# Tuning an antibody against exodeoxyribonuclease 7 small subunit

The target is exodeoxyribonuclease 7 small subunit from Candidatus Acetothermia bacterium.

Target sequence: MKIDEGLKQLEEITKRLEDENIPLEEAIELFEKGITIAAAIKESLDQAKLKVKQVLEKADGTFELSDFDLSQ

Starting antibody Fv (heavy H: and light L:, each numbered sequentially): VH: EVKLVESGGGLVKPGGSLKLSCAASGFDIKPFDMSWVRQTADKRLEWVASIYFSEEKDYSGSVKGRFTISRDIARNILYLQMSSLRSEDTAMYYCARERTLYGPFYYWGQGTLVTVSA VL: DVVVTQTPLSLPVSLGDQASISCRSSQSLLDSKGINLLEWYLQKPGQSPKLLIYKASNRASGVPDRFSGSGSGTDFTLKISRVEAEDLGVYYCFQFHQLPFTFGGGTKLEIK

Predicted starting complex, target first:
Amino acid sequence: MKIDEGLKQLEEITKRLEDENIPLEEAIELFEKGITIAAAIKESLDQAKLKVKQVLEKADGTFELSDFDLSQ
Amino acid sequence: EVKLVESGGGLVKPGGSLKLSCAASGFDIKPFDMSWVRQTADKRLEWVASIYFSEEKDYSGSVKGRFTISRDIARNILYLQMSSLRSEDTAMYYCARERTLYGPFYYWGQGTLVTVSA
Amino acid sequence: DVVVTQTPLSLPVSLGDQASISCRSSQSLLDSKGINLLEWYLQKPGQSPKLLIYKASNRASGVPDRFSGSGSGTDFTLKISRVEAEDLGVYYCFQFHQLPFTFGGGTKLEIK
Repeated sequence: MKIDEGLKQLEEITKRLEDENIPLEEAIELFEKGITIAAAIKESLDQAKLKVKQVLEKADGTFELSDFDLSQ
Repeated sequence: EVKLVESGGGLVKPGGSLKLSCAASGFDIKPFDMSWVRQTADKRLEWVASIYFSEEKDYSGSVKGRFTISRDIARNILYLQMSSLRSEDTAMYYCARERTLYGPFYYWGQGTLVTVSA
Repeated sequence: DVVVTQTPLSLPVSLGDQASISCRSSQSLLDSKGINLLEWYLQKPGQSPKLLIYKASNRASGVPDRFSGSGSGTDFTLKISRVEAEDLGVYYCFQFHQLPFTFGGGTKLEIK
């Protein structure tokens, strides 16, 4: 998943959920979608962190890496 | 209540064009993936096309290059533009919406019939 | 393309019988998390298809517990423990593990 598209989608879902007249059924399904997108973003960030570690190892050849944490 | 109502089906000659509409109510289409699924007279089901919340699109091989899926978010309508129609495109066309935790075809419309005949 | 093959094509039963429908996939339907991307749909006469089972074994909302899905990878089964009149129609398995998404050929459940 493209992280910036997922974040944009989460922003739009949140905006829709703020509508005080939203039907309960739509709100539940939007929340389900939002949770799924958030999980996919987290997975994409974990993959990006792994790729950064792999690139640094390739560039150095012998470099040992600590896990890179993008959430800090 | 989620509701999907297809329209625009009819009789068309081979090589012709037709545009199907799926009017959605009870929800905003923008955050959801939507699809067209068709059913031929022998009751076989075939996925036709999907449009994702990202506006990315996928097509079955049988329709790629001839059909275009699109949507009008402001009007809350999903479309299927069909061109270069063939007799094998004769089917009931269903609009479907995903529910993320359940799968791609959780809600279905009633269908609109497309008949391609000389 | 992933081919999903249903057997039987027609399944005549008496009310109260157990029914069993097989779906076999030409490729594994397990995703990277071990989830089977296989579903079962029922289309009753005159109606649109309706989701019965998702992720091979989970009943959709409102589906009676006499319906059960089982199997993994390439071999899947839908069972109906006691067939009722409202269960008549055509059953489809469906894979969305990879494009193009494909349905089985259908199994018509009918009363003898």

Every structure and binding effect here is computed, and none has been measured.

1. What does H:D28I + H:R99D + H:Y107T do to the starting design? Prediction: the calculation strongly disfavors it. Originally, H:Asp28 in CDR-H1 makes a backbone hydrogen bond to target Glu26. In CDR-H3, H:Arg99 forms salt bridges with target Glu29 and Glu32, and H:Tyr107 hydrogen-bonds to Glu29. The variant has no reliable binding mode, perhaps because aspartate repels those glutamates.

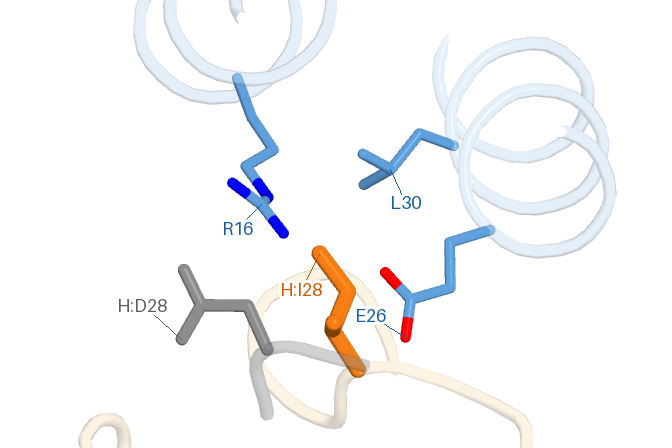
H:D28I by target Arg16, Glu26 and Leu30, with the old side chain gray, the new one orange and target residues blue. Throughout, dashed lines are the polar contacts of just the one model drawn; the text counts only contacts that most of the models share.

2. How does H:G26N + H:R97H compare? Prediction: affinity is essentially unchanged, so the starting design remains the current lead. H:Asn26, like the glycine, only grazes the target. Histidine loses the salt bridge from H:Arg97 in CDR-H3 to target Glu29, but new contacts from H:Glu1 and H:Phe27 to target Glu25 may compensate.

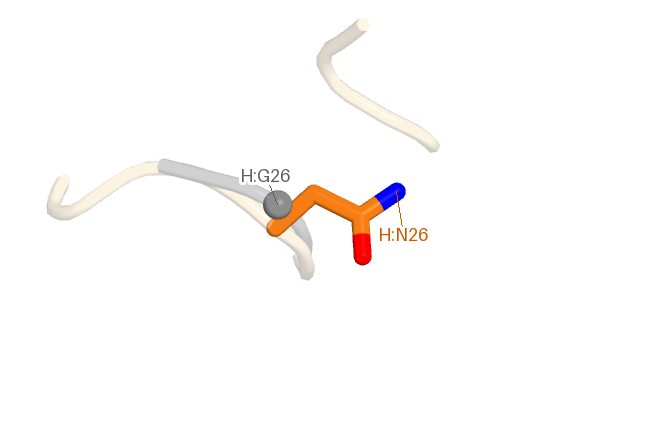
H:G26N, with no target residue near enough to draw.

3. What about H:D28Q + H:L101Y? Prediction: the modelled interface improves, and this variant becomes the current lead. H:Gln28 gives up the backbone hydrogen bond, while H:Tyr101 in CDR-H3 rests against target Glu32 as leucine did. H:Phe32 gains packing with target Lys33, and H:Thr100 with Glu32. Removing a negative charge near target Glu26 could help, though neither mutation is tested alone.

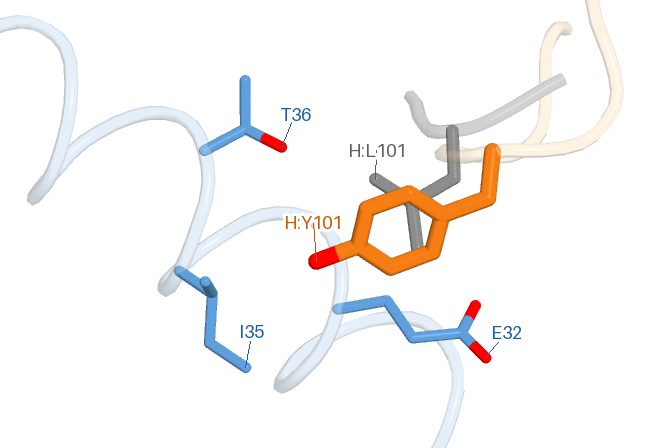
H:L101Y beside target Glu32, Ile35 and Thr36.

4. What happens with H:F32A + H:Y107K? Prediction: this is a much poorer predicted binder. In the current lead, H:Phe32 in CDR-H1 lies across target Glu29, Leu30 and Lys33, and H:Tyr107 hydrogen-bonds to Glu29. The variant cannot be placed with confidence, plausibly because alanine is too small to cover the ring's patch.

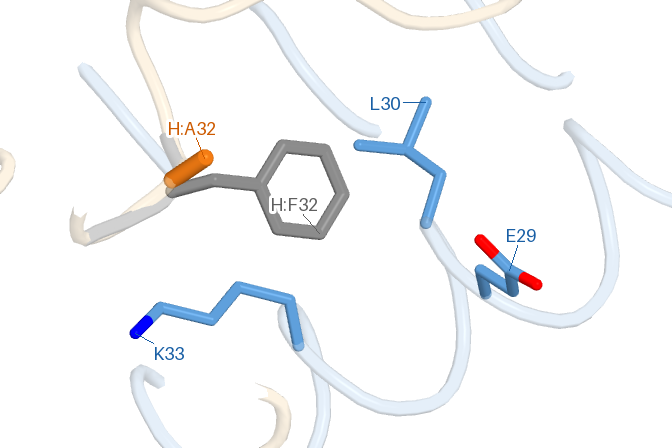
H:F32A overlaid on the earlier design's pose, with target Glu29, Leu30 and Lys33.

5. How does H:F53R + H:E98K fare? Prediction: it is expected to reduce affinity sharply. H:Phe53 in CDR-H2 had contacted target Met1, Gln9, Lys33 and Ile37, while H:Glu98 in CDR-H3 paired with Lys33. No dependable pose emerges. Both mutations bring positive charge toward that lysine, so repulsion is a likely cause.

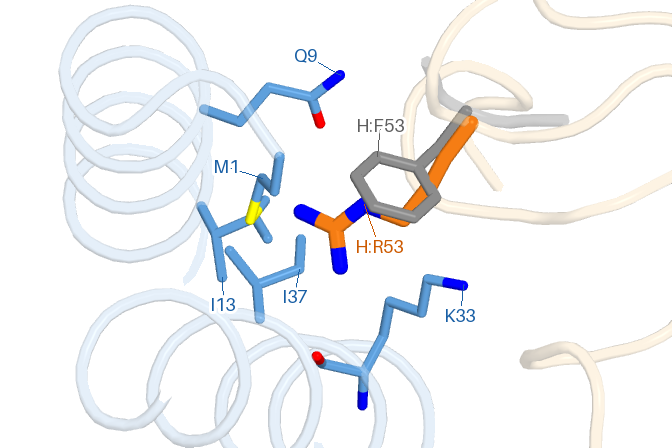
H:F53R on the earlier design's pose, among target Met1, Gln9, Ile13, Lys33 and Ile37.

6. What follows from H:E98Y + H:T100S + H:Y107F, all in CDR-H3? Prediction: the modelled interface deteriorates. H:Tyr98 trades the salt bridge to target Lys33 for a hydrogen bond and packing. H:Phe107 still touches target Glu29 but lacks the hydroxyl to bond with it. H:Ser100 adds a hydrogen bond to target Thr36, apparently too little to offset the losses.

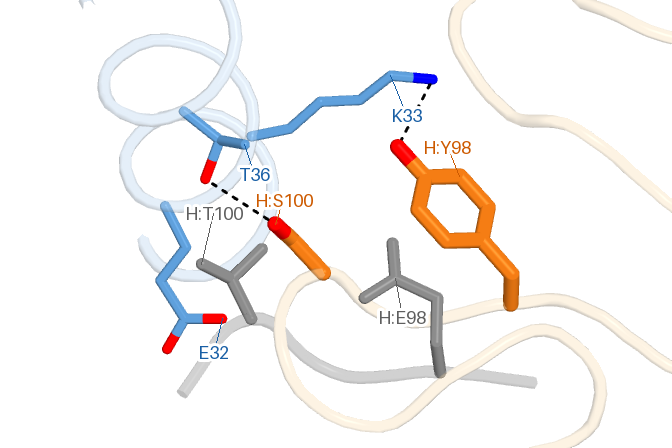
H:T100S and H:E98Y with target Glu32, Lys33 and Thr36.

7. Where does H:F27K + H:R97H leave the design? Prediction: it is disfavored by the calculation. H:Phe27 in CDR-H1 only brushed target Glu26, whereas lysine packs there and forms a salt bridge with Glu29. H:His97 again loses arginine's bridge to Glu29. Since H:R97H appeared earlier without a net cost, suspicion also falls on the lysine, although its contacts do not explain the decline.

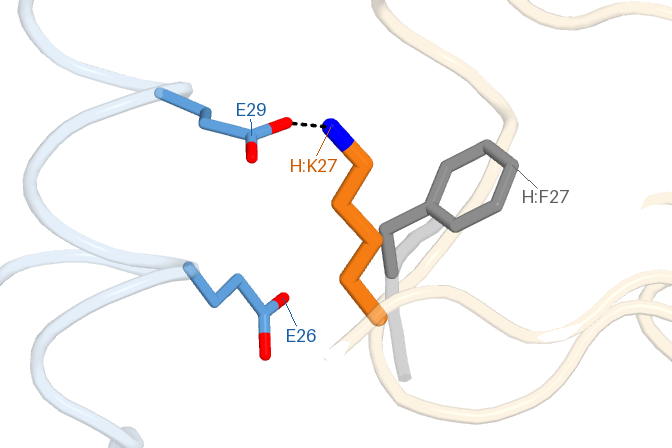
H:F27K near target Glu26 and Glu29.

8. What is the effect of H:P31R + H:R97M + H:Y107F? Prediction: expected affinity falls steeply. H:Pro31 in CDR-H1 had nestled against target Ile13 and Leu30, and the model now finds no convincing arrangement. Arginine may suit that greasy patch poorly, especially near target Arg16. The other mutations also remove a salt bridge and a hydrogen bond to target Glu29.

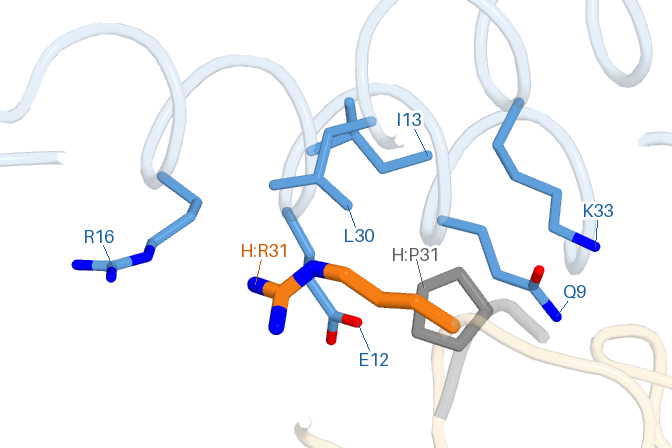
H:P31R among target Gln9, Glu12, Ile13, Arg16, Leu30 and Lys33.

9. And H:F27Y + H:Q28E + H:F32L, all in CDR-H1? Prediction: the calculation heavily disfavors this variant. H:Phe27 and H:Gln28 made only glancing contact, but H:Phe32 covered target Glu29, Leu30 and Lys33. With the new pose uncertain, the cause is too: leucine may be a poor substitute for the ring, and H:Glu28 restores negative charge near target Glu26.

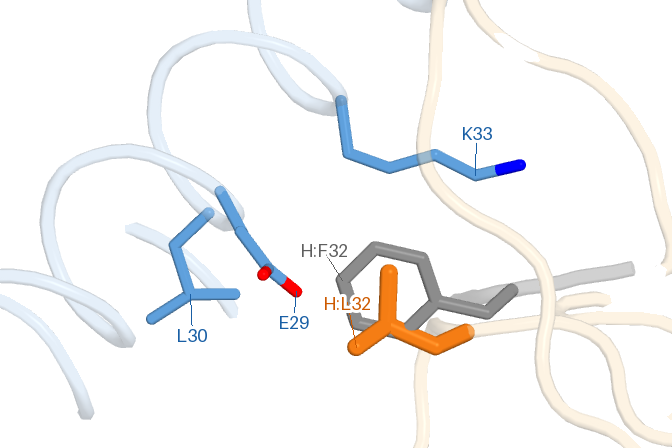
H:F32L facing target Glu29, Leu30 and Lys33.

10. What comes of H:P31E + H:E98Y? Prediction: the result is a far poorer predicted binder. The mutations replace the proline on target Ile13 and Leu30 and the glutamate paired with Lys33, and no trustworthy pose remains. H:E98Y kept a pose in variant 6, which suggests that burying a charge at H:31 contributes.

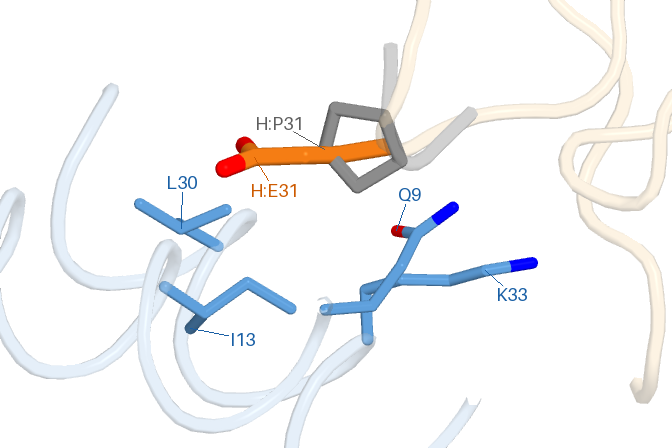
H:P31E laid onto the earlier design's pose, with target Gln9, Ile13, Leu30 and Lys33.

11. How does the target respond to H:Q28W + H:F32W? Prediction: the modelled interface is about as good as before, and the current lead stays. H:Trp28 leans on target Arg16 and makes a backbone hydrogen bond to Glu26. H:Trp32 covers target Glu29, Leu30 and Lys33 just as phenylalanine did. Larger aromatics seem to fit, without a clear benefit.

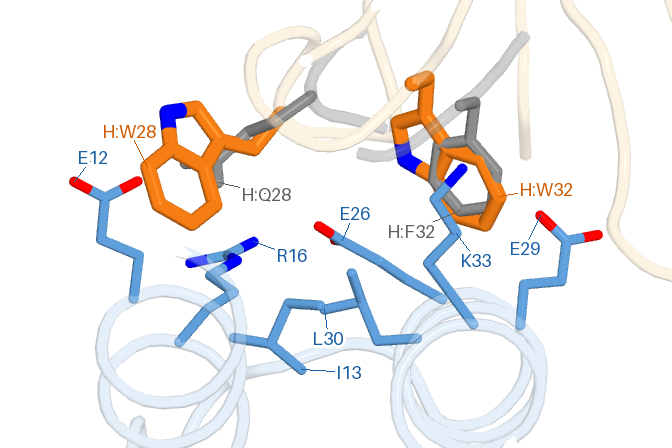
H:F32W and H:Q28W with nearby target residues, including Arg16, Glu26, Glu29, Leu30 and Lys33.

12. What does H:P31F + H:Y101H change? Prediction: it is expected to enhance affinity greatly, and it becomes the current lead. H:Phe31 keeps proline's contacts with target Ile13 and Leu30 and extends to Glu12 and Arg16. H:His101 leaves target Glu32 and only skims Thr36, while H:Asp33 loses its salt bridge to Lys33. Fuller coverage of the hydrophobic patch is the likeliest explanation, though the two mutations are not separated.

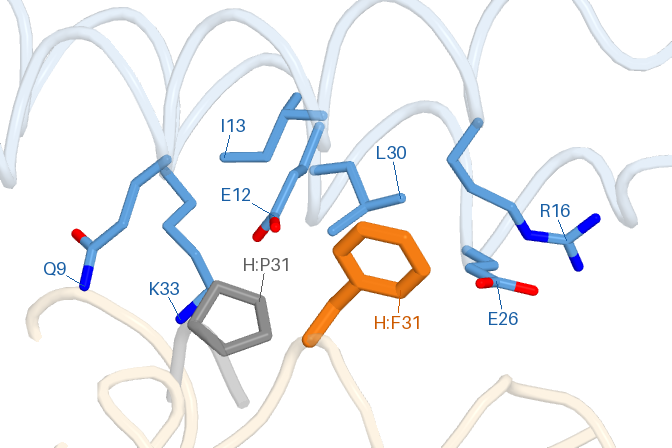
H:P31F with surrounding target residues, including Glu12, Ile13, Arg16 and Leu30.

13. What about H:R99N + H:Y107M? Prediction: this variant is a poorer predicted binder. H:Arg99 had packed against target Glu29, which the shorter asparagine hardly reaches. H:Met107 loses tyrosine's hydrogen bonds to target Glu25 and Glu29. CDR-H1 also sheds contacts with target Glu26 and Glu29, suggesting a looser hold along this acidic stretch.

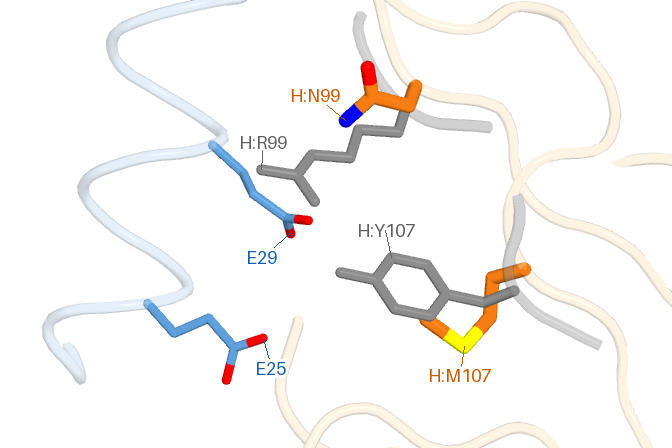
H:R99N and H:Y107M near target Glu25 and Glu29.

14. How does H:K30Y + H:R97K + H:Y107K perform? Prediction: it is favored by the calculation and takes over as the current lead. In CDR-H1, H:Tyr30 replaces lysine's salt bridge to target Glu12 with a hydrogen bond and packing. H:Lys97 preserves the bridge to target Glu29, and framework H:Val2 now meets Glu25. H:Lys107 makes no lasting contact, so tyrosine's hydrogen bonds are dispensable in this combination. The added packing may account for the gain.

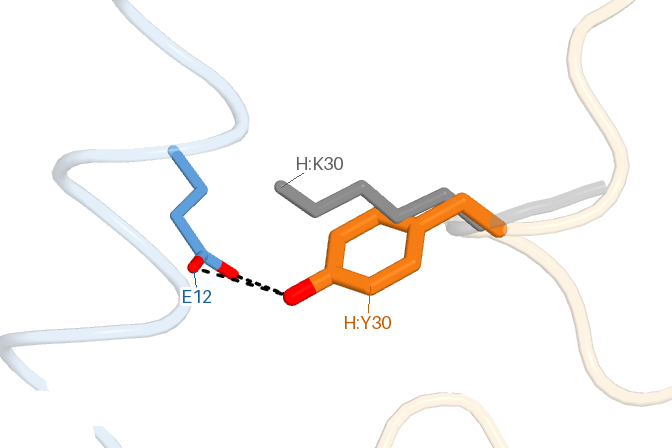
H:K30Y beside target Glu12.

15. What happens with H:F31H + H:Y106K? Prediction: the modelled interface deteriorates badly. H:His31 still touches target Glu12, Ile13 and Leu30 and hydrogen-bonds to Gln9, but loses Arg16. In CDR-H3, H:Lys106 gives up tyrosine's faint contact with target Glu29. The antibody shifts, gaining contacts at target Thr36 and Ala40 while losing others at Glu25 and Glu26. A smaller, more polar ring may anchor it less well.

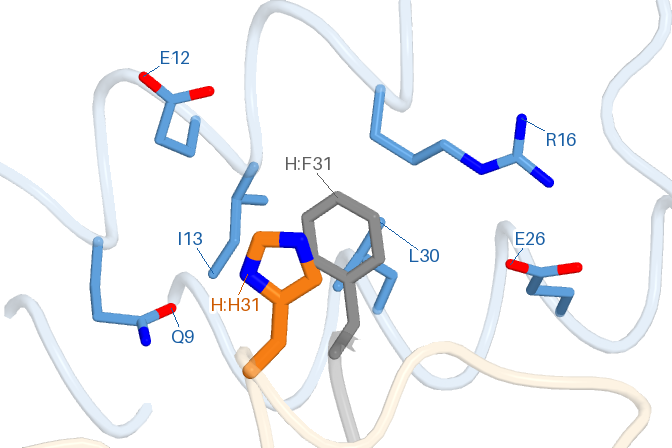
H:F31H with surrounding target residues, including Gln9, Glu12, Ile13, Arg16 and Leu30.

The best design overall is variant 14, a much better predicted binder than the start, with a confidently modelled interface. It carries H:D28Q + H:K30Y + H:P31F + H:R97K + H:L101H + H:Y107K.

Final sequence: VH: EVKLVESGGGLVKPGGSLKLSCAASGFQIYFFDMSWVRQTADKRLEWVASIYFSEEKDYSGSVKGRFTISRDIARNILYLQMSSLRSEDTAMYYCAKERTHYGPFYKWGQGTLVTVSA VL: DVVVTQTPLSLPVSLGDQASISCRSSQSLLDSKGINLLEWYLQKPGQSPKLLIYKASNRASGVPDRFSGSGSGTDFTLKISRVEAEDLGVYYCFQFHQLPFTFGGGTKLEIK

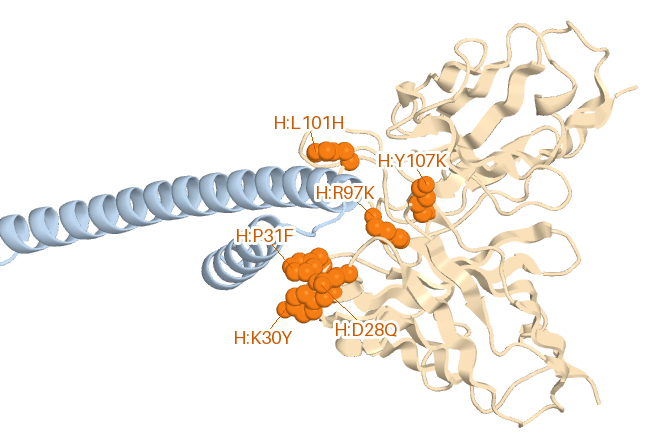
The final complex, with the target pale blue, the binder pale orange and side chains that differ from the start as orange spheres.

What does this target want? The predictions favor heavy-chain aromatics on its helical face: phenylalanine at H:31 over target Ile13 and Leu30, phenylalanine or tryptophan at H:32, and phenylalanine at H:53 against target Gln9, Ile13 and Lys33. At the edge, H:Tyr30 suits target Glu12, and neutral H:Gln28 lies by Arg16 and Glu26.

Around that core, they favor complementary charges: lysine or arginine at H:97 for target Glu29, arginine at H:99 for Glu29 and Glu32, and glutamate at H:98 for Lys33. H:Thr100 adds packing against target Glu32, Lys33 and Thr36.

The calculations argue against charged or polar side chains at H:31, smaller ones at H:32, acids facing the target's glutamates and bases facing its Lys33. Every variant combines mutations, so these preferences remain inferences.